The starting design is an antibody Fv modelled against a carrier domain-containing protein from Adhaeribacter.

Target: MTLFNQVKDLILAQGIVSRVAILPETDLVLDLNYKPVDIAELIRMMQREFKTNLIPEEFTSLTRLDQIIHYIQKSRQITDPY

Starting design: VH: EVQLQESGPGLVKPSETLSLTCTVSGFSLTSYGVSWVRQPPGKGLEWLGVMYTGERTIYNSVFKSRLTISKDNSKNQVSLKLSSVTAADTAVYYCARQLNPRDIKDYWGQGTLVTVSS VL: DIVLTQSPDSLAVSLGERATINCRASESLYFMGLNLLHWFQQKPGQPPKLLIYRASSRASGIPDRFSGSGSRTDFTLTISSLQAEDVAVYYCHQDGNDPDTFGGGTKVEIK

H: and L: mark the heavy and light chains, each numbered sequentially, and target residues have no prefix. CDR-H2 hydrogen-bonds along the backbone from Q14 to S18, while H:R56 pairs with E41. CDR-L1 covers a patch including V29, P36 and T60, and acidic CDR-L3 residues meet K35.

All structures and outcomes here are predictions, with no binding measurements behind them. Each step is compared with the parent, the best design up to that point.

## Step 1

Q: Where does H:P101R land relative to the parent?

A: On par, by prediction. This CDR-H3 proline grazes L30 and N33. Arginine also reaches D31, but forms no salt bridge with it. Proline stays.

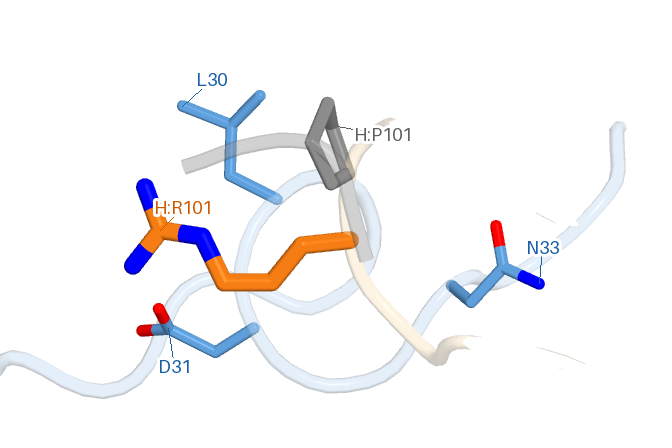
H:P101R near L30, D31 and N33, with the old side chain gray, the new one orange and target residues blue. Only one of the repeated predictions is pictured each time, with dashes for its possible hydrogen bonds; the description keeps to bonds found in a majority of the models.

## Step 2

Q: Does binding survive L:G96D intact?

A: Yes, predicted binding is about the same. Like glycine, aspartate only brushes K35 and P36 from CDR-L3. Elsewhere, H:P101 gains a backbone hydrogen bond with N33 and H:D103 a salt bridge with K35, without net benefit. The parent stands.

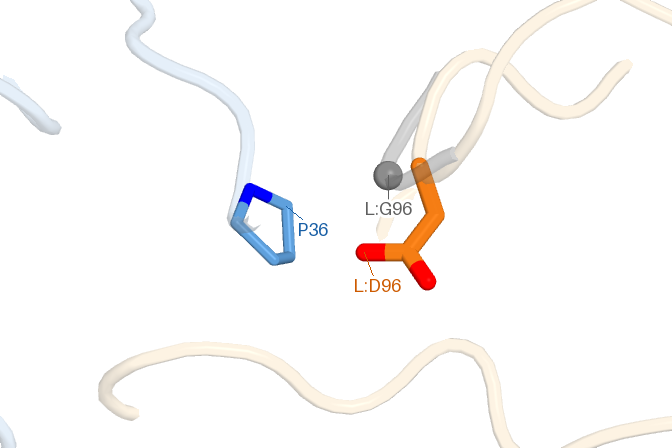
L:G96D beside P36.

## Step 3

Q: How does H:Y52H/R102Y alter the interaction?

A: The predicted interaction is greatly diminished. In the parent, H:Y52 in CDR-H2 rests against I16, and H:R102 in CDR-H3 skims L30. The variant cannot be placed reliably on the target. Shrinking the ring against I16 could matter, but neither substitution is isolated. Both are dropped.

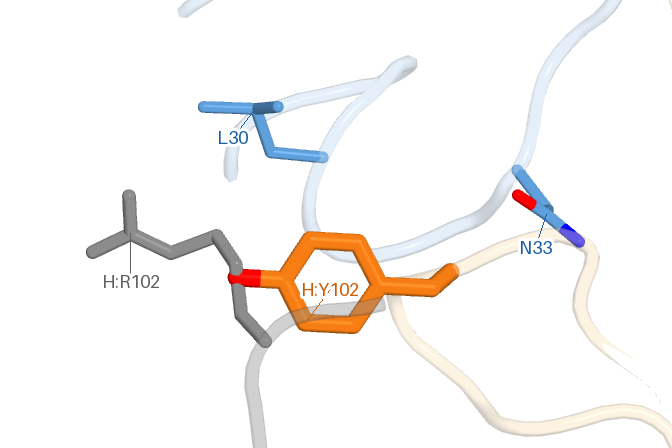
H:R102Y near L30 and N33, with the variant laid onto the parent's pose.

## Step 4

Q: Does H:G54W compromise binding?

A: Yes, severely in the prediction. This CDR-H2 glycine makes backbone hydrogen bonds with G15 and I16, and with tryptophan no dependable pose emerges. The close approach of the two backbones probably leaves little room for a bulky side chain. Glycine stays.

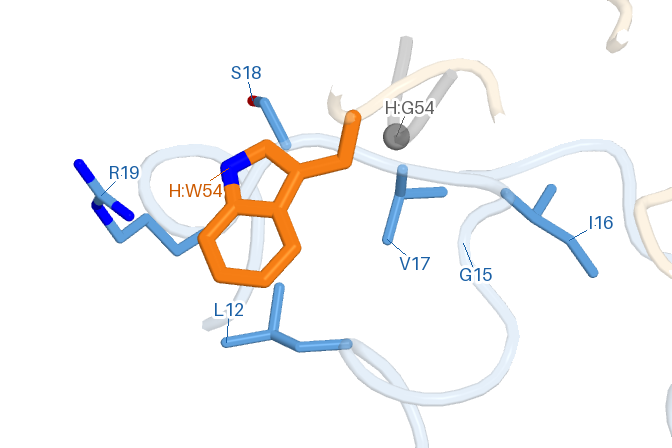
H:G54W with L12 and G15 through R19.

## Step 5

Q: Where does L:G96L rank against the parent?

A: Above it, by prediction. Glycine hardly reaches K35 and P36, whereas leucine settles against the P36 ring. Since aspartate brought no gain here, nonpolar contact is the likely benefit. This variant becomes the parent.

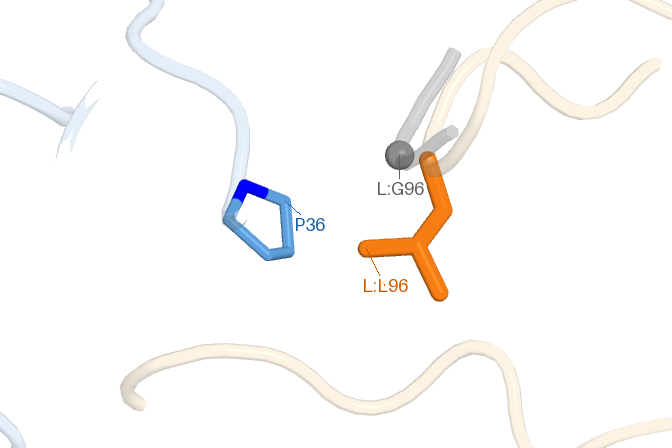
L:G96L beside P36.

## Step 6

Q: Does binding come through H:G54L intact?

A: No, it is predicted to weaken. Leucine leans on G15, but the backbone hydrogen bonds from positions H:54 through H:56 to G15 and I16 disappear. New contacts, H:R56 with I16 and L:D95 with K35, fail to compensate. Bulk again appears to disrupt the backbone pairing, and glycine stays.

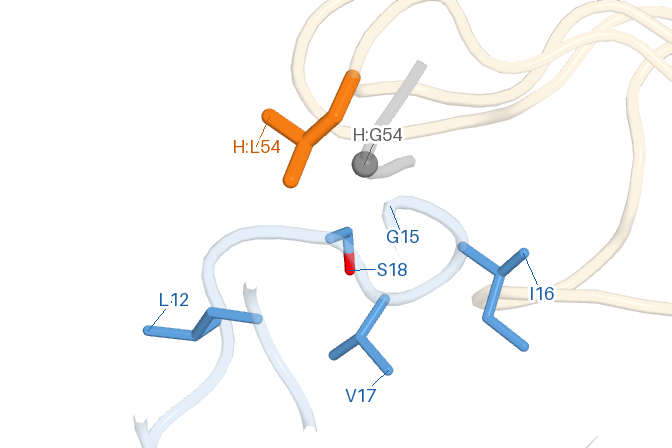
H:G54L with L12 and G15 through S18.

## Step 7

Q: What does H:T53S/D103E do to the interaction?

A: The modelled interaction is enhanced. In CDR-H2, threonine hydrogen-bonds to the I16 and S18 backbone, while the smaller serine only brushes I16 through S18 in this model. Position H:103 in CDR-H3 has no stable contact either way. The contacts do not explain the gain, and neither substitution can be credited alone. Both carry forward.

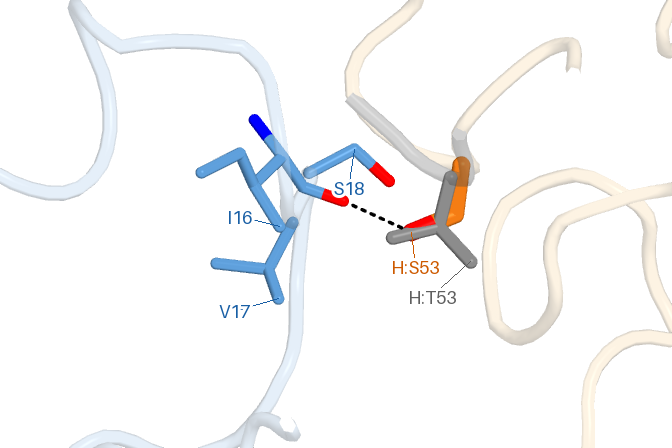
H:T53S beside I16, V17 and S18.

## Step 8

Q: Is binding compromised by L:D98S?

A: No, it is predicted to strengthen. This CDR-L3 aspartate began in a salt bridge with K35 but only grazes it in the parent. Serine makes no lasting contact, while H:R56 gains contact with Q14. Shedding an underused charge from an acidic loop may help. Serine joins the parent.

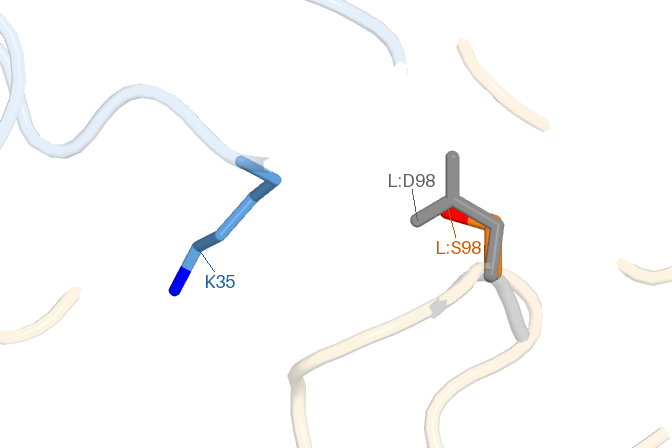
L:D98S near K35.

## Step 9

Q: Where does L:M32K fall relative to the parent?

A: Below it, by prediction. This CDR-L1 methionine lies against T60 and T63. Lysine keeps both contacts, adds V29 and hydrogen-bonds to the T60 backbone. Contacts shift elsewhere too, and the H:R102 salt bridge with D31, present in this parent, is lost. The cost may therefore be indirect. Methionine stays.

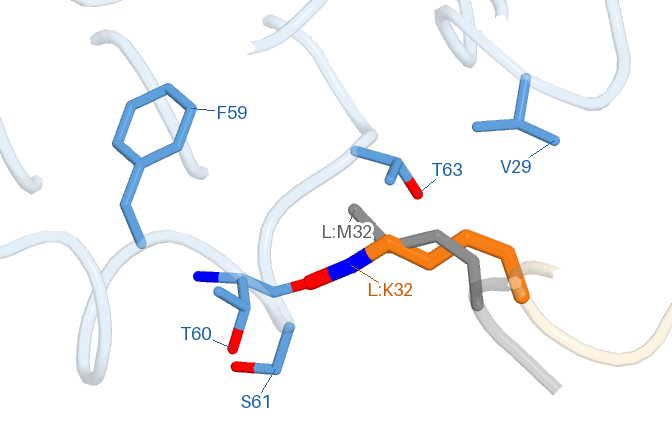
L:M32K with V29, F59, T60, S61 and T63.

## Step 10

Q: Does binding survive H:S53D intact?

A: No, predicted binding weakens. In the current parent's model, serine hydrogen-bonds to the I16 backbone, whereas aspartate bonds to that of S18. A small neutral hydroxyl seems to suit this spot better than a charged group. Serine is retained.

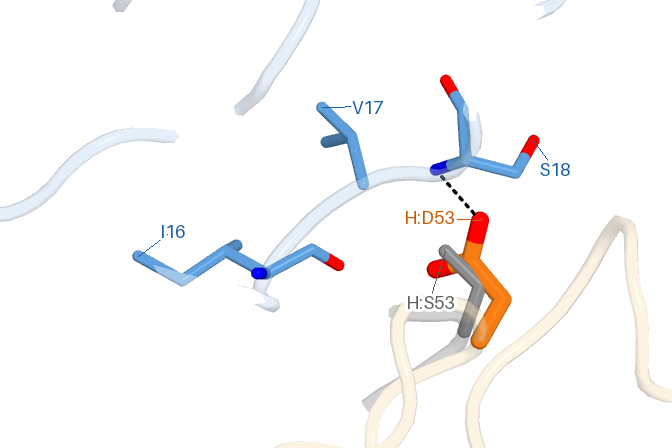
H:S53D beside I16, V17 and S18.

## Step 11

Q: How does H:E55D change the interaction?

A: The predicted interaction is essentially unaltered. Both acids bond to G15 through the CDR-H2 backbone, so side-chain length probably matters little. Next door, H:G54 switches its bond from I16 to G15. The parent stands.

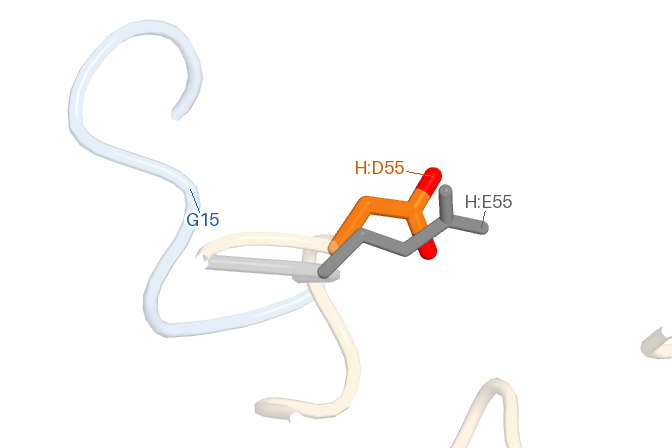
H:E55D beside G15.

## Step 12

Q: Does H:N100G compromise binding?

A: Yes, according to the prediction. The asparagine has no persistent target contact, and glycine merely brushes N33. However, neighbouring H:P101 loses its hold on L30 and N33, which suggests that asparagine helps shape CDR-H3. It is kept.

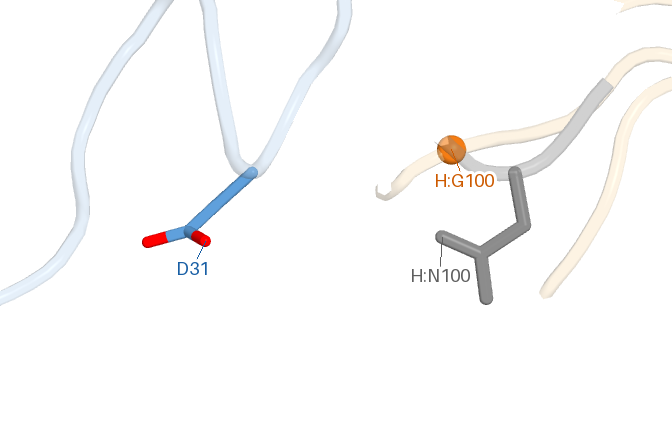
H:N100G near D31.

## Step 13

Q: Where does H:R102K land relative to the parent?

A: Level with it, by prediction. Arginine forms a salt bridge with D31, while lysine keeps the charge but only grazes that residue. L:L34 gains contact with L30. The bridge itself appears dispensable, though arginine stays.

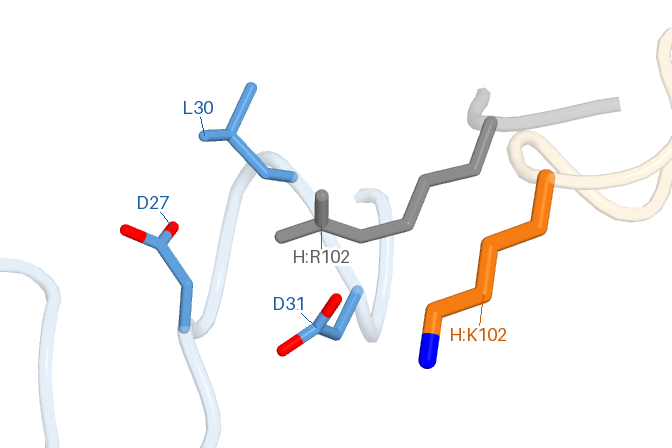
H:R102K with D27, L30 and D31.

## Step 14

Q: Does binding remain intact with H:I104T?

A: No, it is predicted to weaken. Neither residue at this CDR-H3 position holds a target contact, yet H:P101 loses L30. The larger, nonpolar isoleucine may brace the loop from within. It remains in the parent.

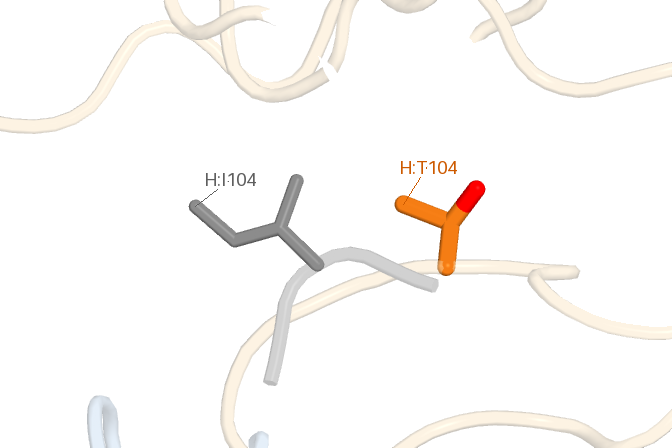
H:I104T, with the parent laid onto the new pose and no target residue close enough to draw.

## Step 15

Q: How does H:R102K/L:M32K alter the interaction?

A: It leaves the predicted interaction about the same. H:K102 again gives up the D31 bridge. L:K32 keeps T60 and T63, adds V29, and hydrogen-bonds to the backbone of both F59 and T60. H:S53 also gains a bond to S18. These additions might offset the cost of L:M32K alone, so lysine's effect seems to depend on context. Neither substitution is adopted.

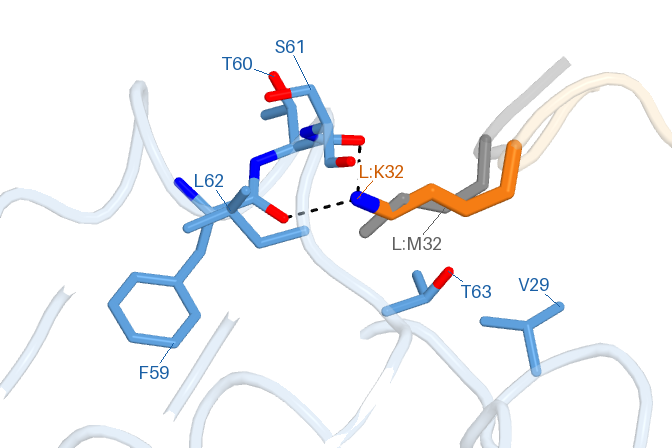
L:M32K with V29 and F59 through T63.

## Step 16

Q: Is binding compromised by L:M32D?

A: Yes, predicted binding suffers. Aspartate touches V29 but gives up methionine's contacts with T60 and T63, and it sits near the like charge of D27. Shorter reach and repulsion probably both contribute. Methionine stays.

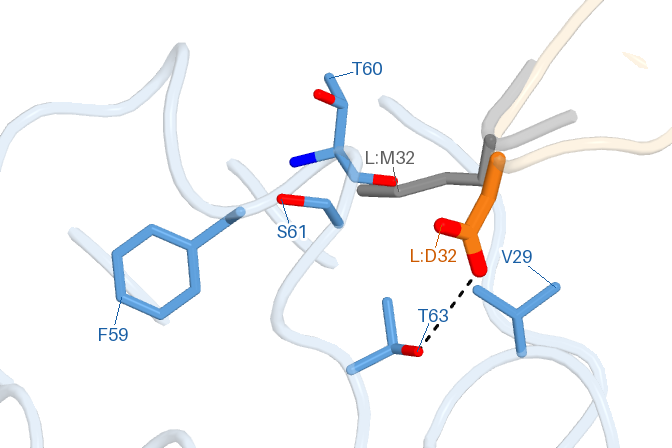
L:M32D with V29, F59, T60, S61 and T63.

## Step 17

Q: Where does L:D95Q rank against the parent?

A: Below it, by prediction. This CDR-L3 aspartate holds K35 through a salt bridge and a backbone hydrogen bond, whereas neutral glutamine scarcely meets it. L:S98 and L:D100 pick up K35 instead, apparently less effectively. Aspartate is kept.

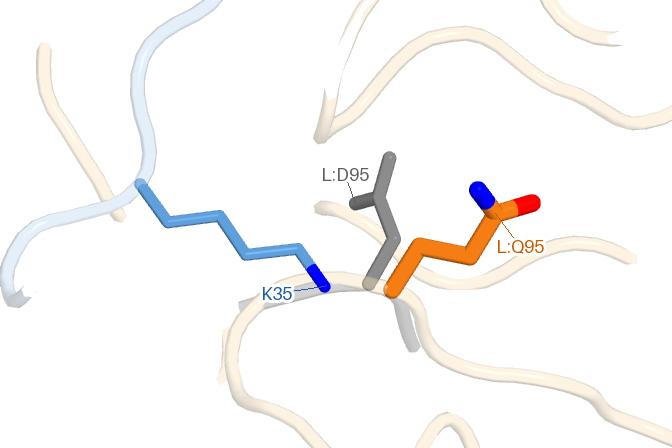
L:D95Q beside K35.

## Step 18

Q: Does binding survive L:R54V intact?

A: Yes, the prediction is about the same. This CDR-L2 arginine initially hydrogen-bonded to N33 but now only skims V29, L30 and N33, so there is probably little to lose. Valine makes no lasting contact, while H:L99 gains a backbone hydrogen bond to N33. The parent stands.

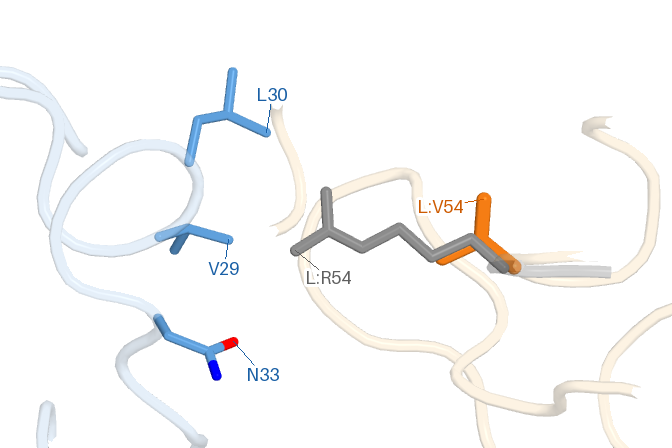
L:R54V near V29, L30 and N33.

## The resulting design

The best design overall comes from step 8 and carries H:T53S/D103E and L:G96L/D98S. It is predicted to bind far better than the start, with a confidently modelled interface.

Final design: VH: EVQLQESGPGLVKPSETLSLTCTVSGFSLTSYGVSWVRQPPGKGLEWLGVMYSGERTIYNSVFKSRLTISKDNSKNQVSLKLSSVTAADTAVYYCARQLNPREIKDYWGQGTLVTVSS VL: DIVLTQSPDSLAVSLGERATINCRASESLYFMGLNLLHWFQQKPGQPPKLLIYRASSRASGIPDRFSGSGSRTDFTLTISSLQAEDVAVYYCHQDLNSPDTFGGGTKVEIK

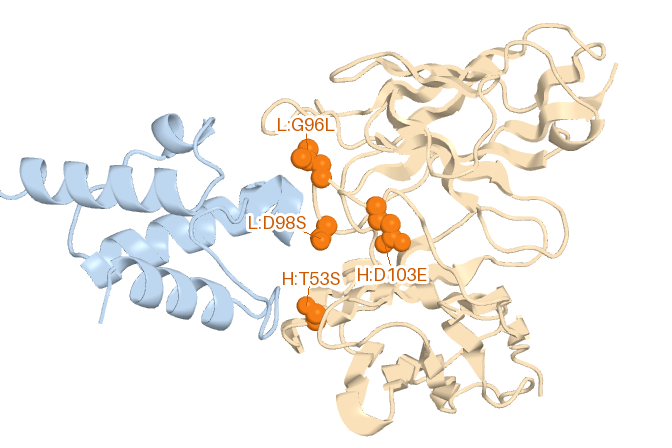
The final complex, with the target pale blue, the binder pale orange and side chains that differ from the start as orange spheres.

## What this target wants

Along Q14 to I16, the predictions favor close backbone pairing with CDR-H2. That means glycine at H:54 and a small hydroxyl at H:53, with either acid tolerated at H:55. H:Y52 covers I16 and H:R56 pairs with E41, though neither was changed alone.

Around K35 and P36, they favor aspartate at L:95 for the lysine, leucine at L:96 for the proline, and neutral serine over aspartate at L:98. The untested L:F31 adds aromatic contact, and nearby T60 and T63 suit the long, uncharged L:M32.

Near L30 and N33, they favor keeping H:N100 and H:I104, which seem to position H:P101. Either arginine or lysine serves at H:102.

The predictions argue against bulk at H:54, aspartate at H:53 or L:32, losing the charge at L:95, and trimming the CDR-H3 residues that appear to support the loop.